Client: The target is glycine cleavage system H protein from Methylacidiphilum infernorum.

Target sequence: MNIPSDRLYTDTHEWVNVSGDVATVGITEHAQRELSDIVYIELPKVGERFNQKAVVGVVESVKAASDLYAPVSGEILAVNTQLVEQPSLINSNPYGEGWIFKMKMTNPDELSSLKDAEAYQELLQDKE

Starting minibinder: GMEEVAREVLRQIPFLDEYEEEVATVILRGGLRKLAREIRRNQLGPEEAARRLEELIDQFLRAFNSWVARYRAQ

The predicted pose of the binder on its target:
């Protein structure tokens, strides 16, 4: 299972890549495998504000739907508009072109609650 | 409601297999669910709601046709 070491992870299978006060967010390879072929995504609006763990959007396949959660509190700066017509980019490239949204963090201390790659790998093993 | 709108839109797309219909249904229902929430949250009037529905149908058709093209090419 590919779990890049250059970013942080949530209990709900979002990855978070931090640059300055900006967090880029997507879902992990594990999460996209569990969903299978993703055919629909509900994206947040640029300018919308969310508290940590609030629902930001939805990712759906024929077999399942999964809420997307804000990994940190903040304001949406950008969304990946390519996903509107091609949400399967999340399946093929979850850590790159499959990024979903970017946030300006309003409380960076919340990053200390997130998991590094090793802790996330342990979380996946404990699920069984 | 949303079920009638979805059914009418899908009726306009000929020659779908069963899986293609399921995918179309997921995409369209997802969009309609979001629109219904936005209409309620933002208290949109009938004219604005109608404009948003037209935009949703156009977006759905682009997304579904793109998905169909990839699905049928494999």
């Amino acid at each position: 299972m590919n779990i890049p070491s250059d970013r942080l992870y949530t209990d709900t299978h979002e990855w978070v890549n931090v640059s300055g006060d900006v967090a880029t967010v997507g879902i992990t390879e594990h999460a996209q495998r569990e969903l299978s072929d993703i055919v629909y995504i509900e994206l947040p609006k640029v300018g919308e504000r969310f508290n940590q763990k609030a629902v930001v959007g939805v990712v759906e396949s024929v077999k399942a739907a999964s809420d997307l959660y804000a990994p940190v509190s903040g304001e949406i700066l950008a969304v990946n508009t390519q996903l509107v017509e091609q949400p399967s980019l999340i399946n093929s490239n979850p850590y790159g072109e499959g990024w979903i949204f970017k946030m300006k963090m309003t409380n960076p201390d919340e990053l200390s609650s997130l998991k590094d790659a090793e802790a996330y790998q342990e979380l996946l093993q404990d699920k069984e | 409601g949303m079920e009638e709108v979805a059914r009418e839109v899908l009726r306009q797309i000929p020659f779908l297999d069963e899986y293609e219909e399921e995918v179309a249904t997921v995409i369209l229902r997802g969009g309609l669910r979001k629109l219904a929430r936005e209409i309620r949250r933002n208290q949109l009037g009938p004219e604005e709601a109608a404009r948003r529905l037209e935009e949703l149908i156009d977006q759905f058709l682009r997304a579904f046709n793109s998905w169909v093209a990839r699905y049928r090419a494999q």

Consultant: Every structure and effect described here comes from computer prediction of the interface, not from measurement.

Client: In binder helix 2, K34 only grazes target Y40, E42 and L43. What does K34→R do?

Consultant: It is predicted to weaken binding. Arginine forms salt bridges with target E42 and E60, but the binder shifts, and its Y19, E22 and V23 lose their packing on target V62 and V39. That loss probably outweighs the new charge pairs.

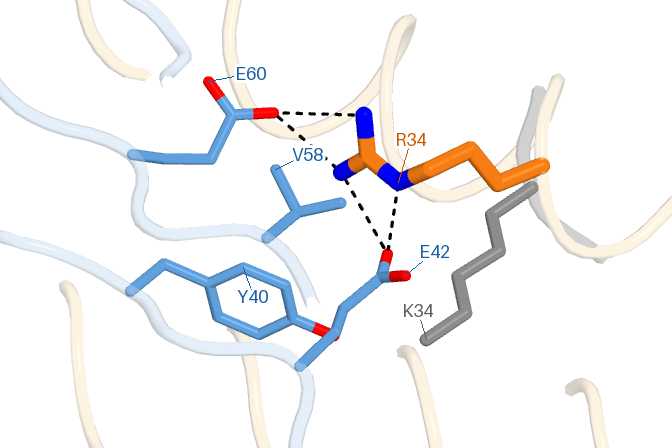
K34→R near target Y40, E42, V58 and E60, with the old binder overlaid on the new pose, the old side chain gray, the new orange and target residues blue. Each close-up shows one of several predicted models, with close polar atoms joined by dashes; only those that persist from model to model count as bonds in the text.

Client: What about G31→F, Q43→G, S66→N and V68→L together? G31 brushes target Y40, S66 brushes target E85, and the other two make no lasting contact.

Consultant: The modelled interface improves, and this mutant becomes the template. F31 packs against target Y40 and V84, while N66 hydrogen-bonds to the E85 backbone. These gains plausibly outweigh lost contacts at binder Q59 and R70, though no single substitution can be credited.

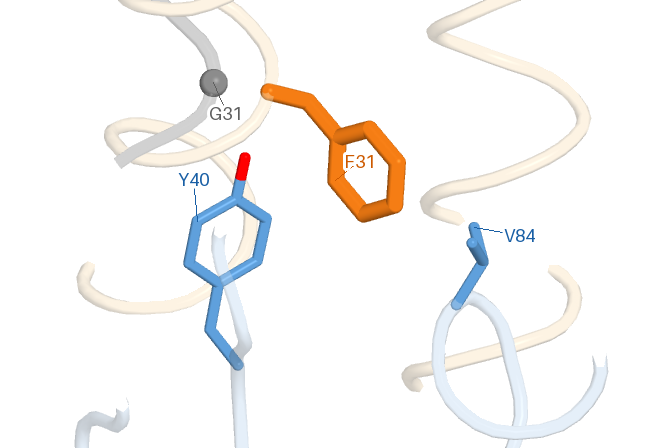
G31→F with target Y40 and V84.

Client: L56, in binder helix 3, has no stable target contact. How does L56→V fare?

Consultant: It is predicted to be helpful and is carried forward. Valine also stays clear of the target, but binder K34 now rests against target E42. A smaller side chain may let the helices settle differently.

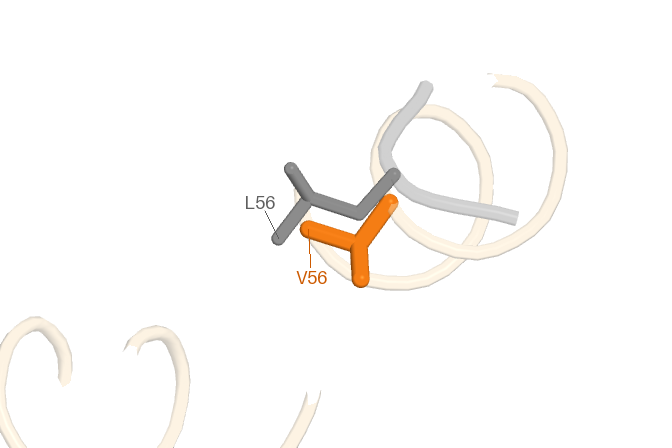
L56→V, with no target residue close enough to draw.

Client: Take V26→Y, G30→L, K34→V and R70→W. V26 packs on target V39 and V62, G30's backbone hydrogen-bonds to Y40, K34 touches E42, and R70 hydrogen-bonds to S88.

Consultant: The modelled interface deteriorates sharply, and no reliable binding arrangement emerges. Larger side chains at binder 26 and 30 could crowd the target, but the four effects cannot be separated.

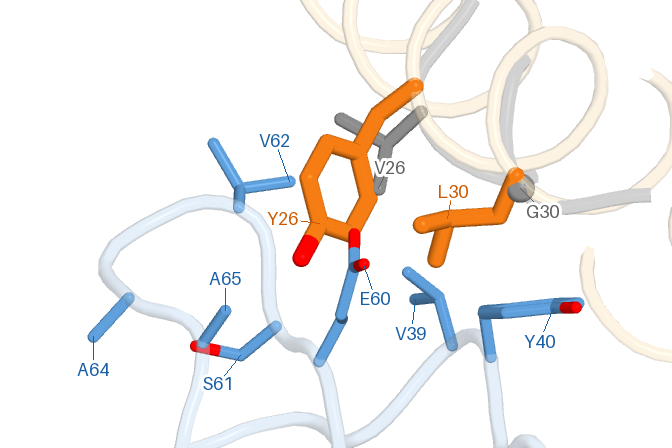
V26→Y and G30→L overlaid on the earlier pose, with target V39, Y40, E60, S61, V62, A64 and A65.

Client: And I27→M, K34→R, R37→Y and A63→V? I27 packs on target V39, K34 on E42 and A63 on E85, while R37 forms a salt bridge with E42.

Consultant: This mutant is predicted to diminish binding greatly. V63 still meets target E85, but M27 and R34 barely reach the target, and Y37 loses the salt bridge. Binder F31, R62 and N66 also lose contacts with target V84 and E85, so the damage seems widely spread.

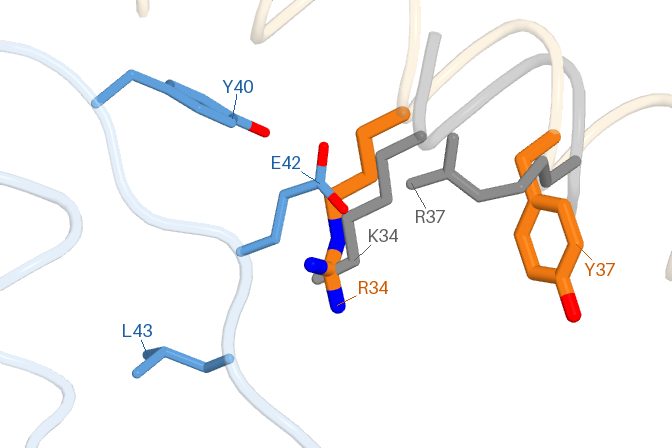
K34→R and R37→Y with target Y40, E42 and L43.

Client: Binder L16 sits in a loop and N42 in helix 2, neither steadily touching the target. What comes of L16→E with N42→E?

Consultant: The pair is predicted to strengthen binding and joins the template. Neither glutamate makes a lasting contact, so the contacts leave the gain unexplained.

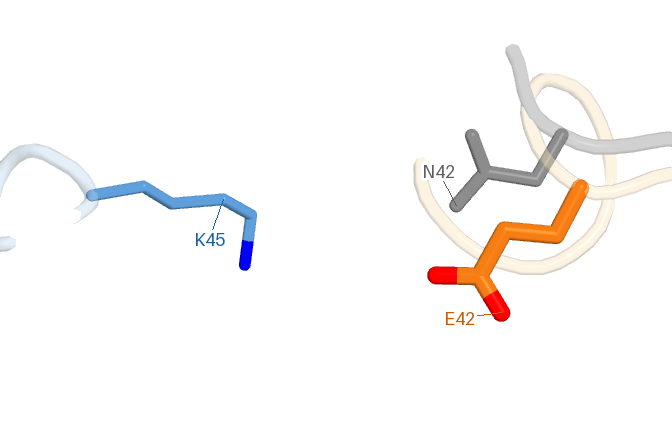
N42→E with target K45.

Client: R41 in binder helix 2 also lacks a stable contact. What about R41→Q?

Consultant: It is predicted to be harmless but brings no gain, so the template stands. Glutamine finds no partner either, suggesting this positive charge matters little.

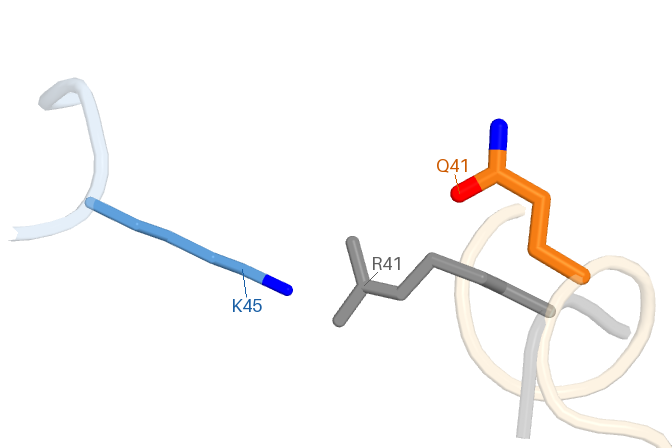
R41→Q with target K45.

Client: Consider I27→L, G30→N, R37→E and Q59→S. The first three engage target V39, Y40 and E42 respectively, and Q59 lies against V84 and E85.

Consultant: Together they are predicted to be very harmful, leaving the binder without a dependable placement. Glutamate at binder 37 may repel target E42, and asparagine may not fit at 30, but neither is isolated here.

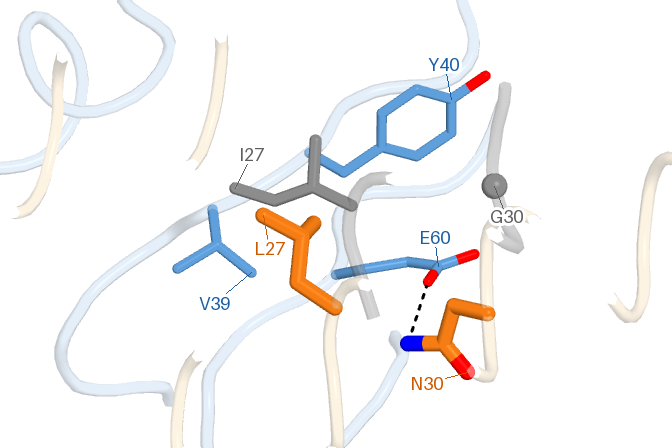
I27→L and G30→N with target V39, Y40 and E60.

Client: How about E22→K with R41→D? Binder E22 packs on target V62, and R41 has no steady partner.

Consultant: Predicted binding is essentially unchanged, and the template stays. K22 still touches target V62, although binder V26 no longer does, and D41 makes no lasting contact. Position 22 probably packs through its hydrocarbon stretch, which works with either charge.

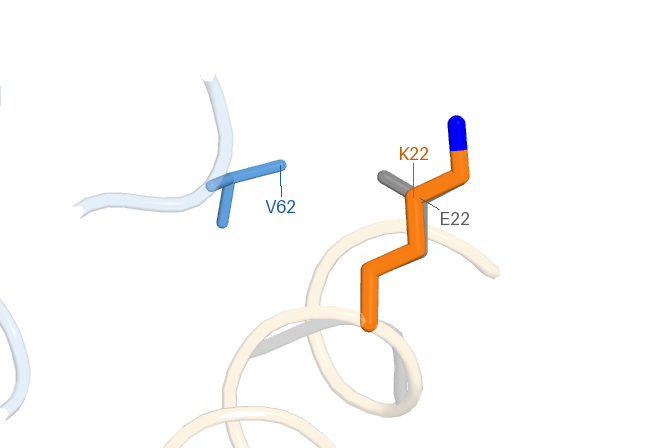
E22→K with target V62.

Client: Binder G30 hydrogen-bonds through its backbone to target Y40. What does G30→V do alone?

Consultant: It is predicted to weaken binding severely, with no trustworthy complex resulting. Glycine probably lets helix 2 approach Y40 more closely than a branched side chain allows.

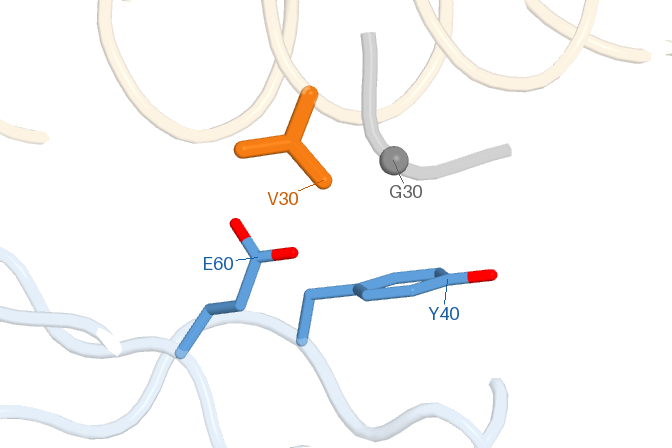
G30→V with target Y40 and E60.

Client: And G30→I, at that same backbone contact?

Consultant: The modelled interface deteriorates badly. Isoleucine packs on target Y40 and E60, but the hydrogen bond disappears. Despite some new contacts elsewhere, binder V23 and V26 leave target V39, and F31 leaves V84. The added bulk seems to wedge the surfaces apart.

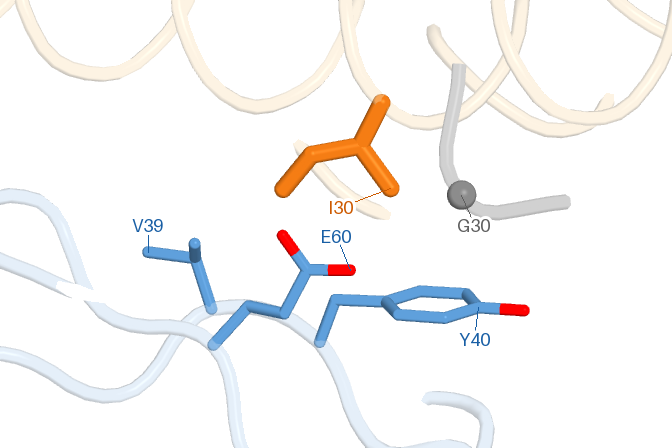
G30→I with target V39, Y40 and E60.

Client: What of Y19→M, R37→N, R41→D and A63→F? Y19 packs on target V62, R37 pairs with E42, A63 touches E85, and R41 has no regular contact.

Consultant: A large drop in binding is predicted, and the binder has no convincing position. Asparagine cannot keep the salt bridge, and phenylalanine may be too large at 63, though the blame cannot be apportioned.

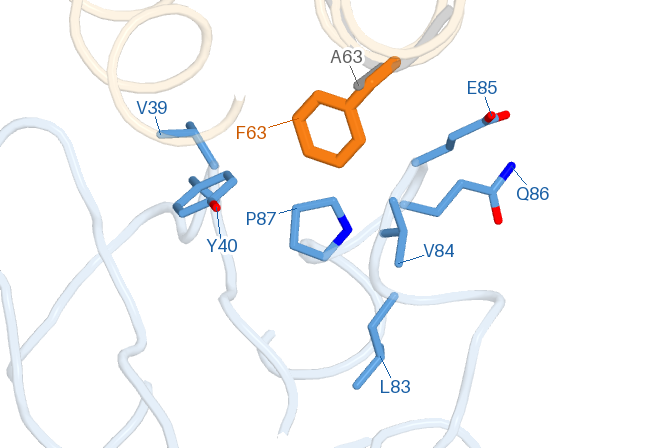
A63→F overlaid on the earlier pose, with target V39, Y40, L83, V84, E85, Q86 and P87.

Client: A63 in binder helix 3 rests on target E85. What happens with A63→Q?

Consultant: It is predicted to be harmful. Glutamine keeps that packing and hydrogen-bonds to the target V39 backbone, but binder N66 loses its bond to the E85 backbone. This spot seems to favor a small residue, consistent with the valine and phenylalanine mutants.

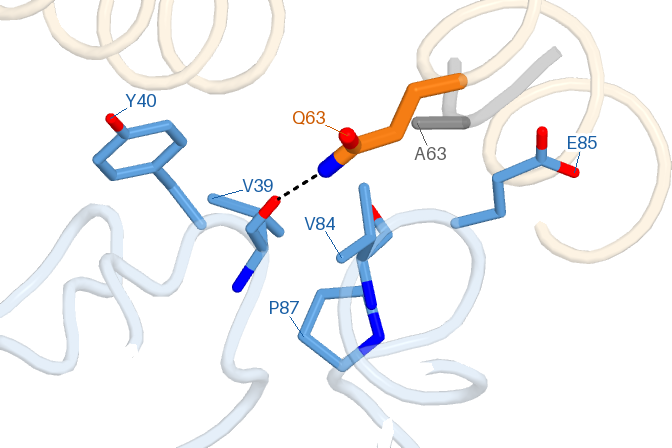
A63→Q with target V39, Y40, V84, E85 and P87.

Client: Binder F31 packs against target Y40 and V84. How does F31→K compare?

Consultant: Binding is predicted to diminish. Lysine still reaches Y40 but misses V84. A broad, nonpolar ring probably covers both better than a slender, charged chain.

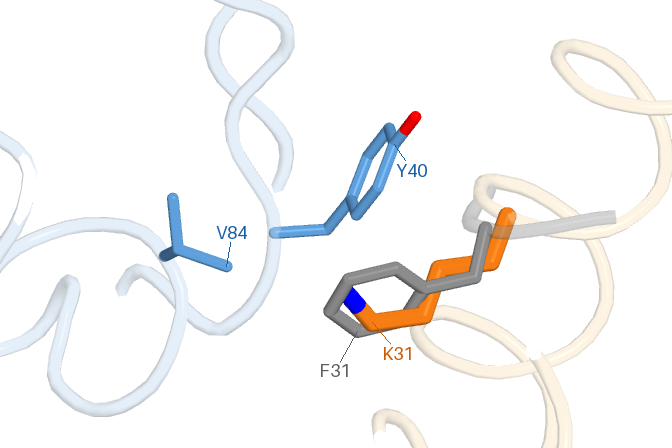
F31→K with target Y40 and V84.

Client: Y19, in binder helix 2, lies against target V62. What about Y19→N?

Consultant: The modelled interface deteriorates. Asparagine keeps no stable contact, probably because it is too short and polar to cover the valine.

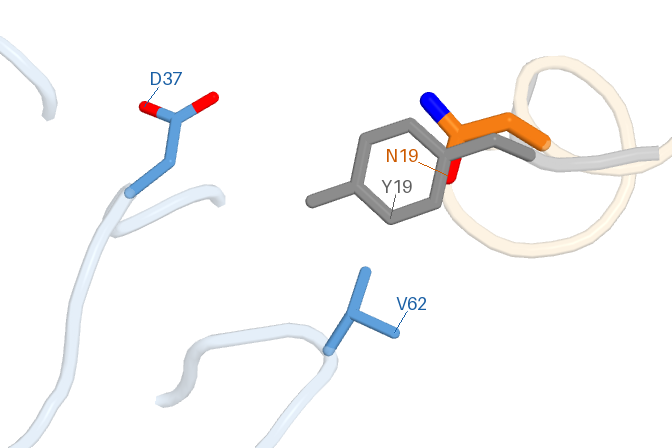
Y19→N with target D37 and V62.

Client: Binder I27 packs on target V39. What is the effect of I27→H?

Consultant: It is predicted to be highly harmful, and no reliable docking remains. A flat, polar ring likely suits V39 poorly. The methionine and leucine mutants also fared badly, albeit alongside other substitutions, so shape may matter as well as hydrophobicity.

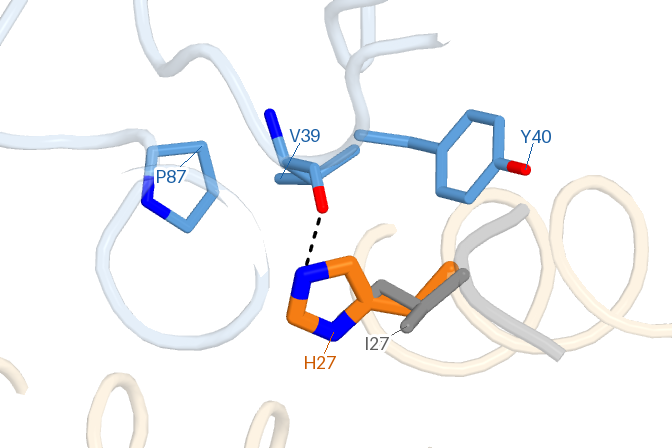
I27→H with target V39, Y40 and P87.

Client: Which design is best overall?

Consultant: The template carrying L16→E, G31→F, N42→E, Q43→G, L56→V, S66→N and V68→L. It is predicted to bind far better than the starting design, with a confidently modelled interface.

Final sequence: GMEEVAREVLRQIPFEDEYEEEVATVILRGFLRKLAREIRREGLGPEEAARRLEEVIDQFLRAFNNWLARYRAQ

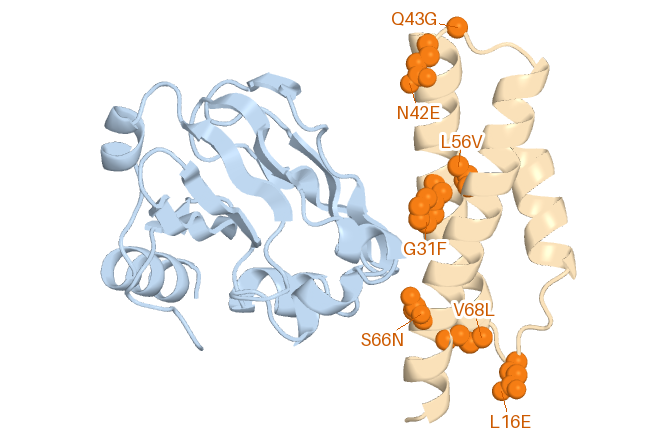
The final complex, with the target pale blue, the binder pale orange and side chains that differ from the start as orange spheres.

Client: What does this target want from a binder?

Consultant: The predictions favor nonpolar packing from helix 2: Y19, V23, V26 and I27 over target V39 and V62, and an aromatic F31 across target Y40 and V84. Between them, glycine at binder 30 permits a backbone hydrogen bond to Y40. Binder R33 and R37 supply positive charges for target E60 and E42.

On helix 3, the favored design places Q59, R62, a small A63 and N66 around target E85, while W67 and R70 hydrogen-bond to target D37 and S88. Binder positions 22 and 41 appear tolerant of either charge.

The predictions argue against bulk at binder 30, a longer side chain at 63, and trading the packing residues at 19, 27 and 31 for polar ones. They also disfavor arginine at 34, where new salt bridges come at the expense of nonpolar packing.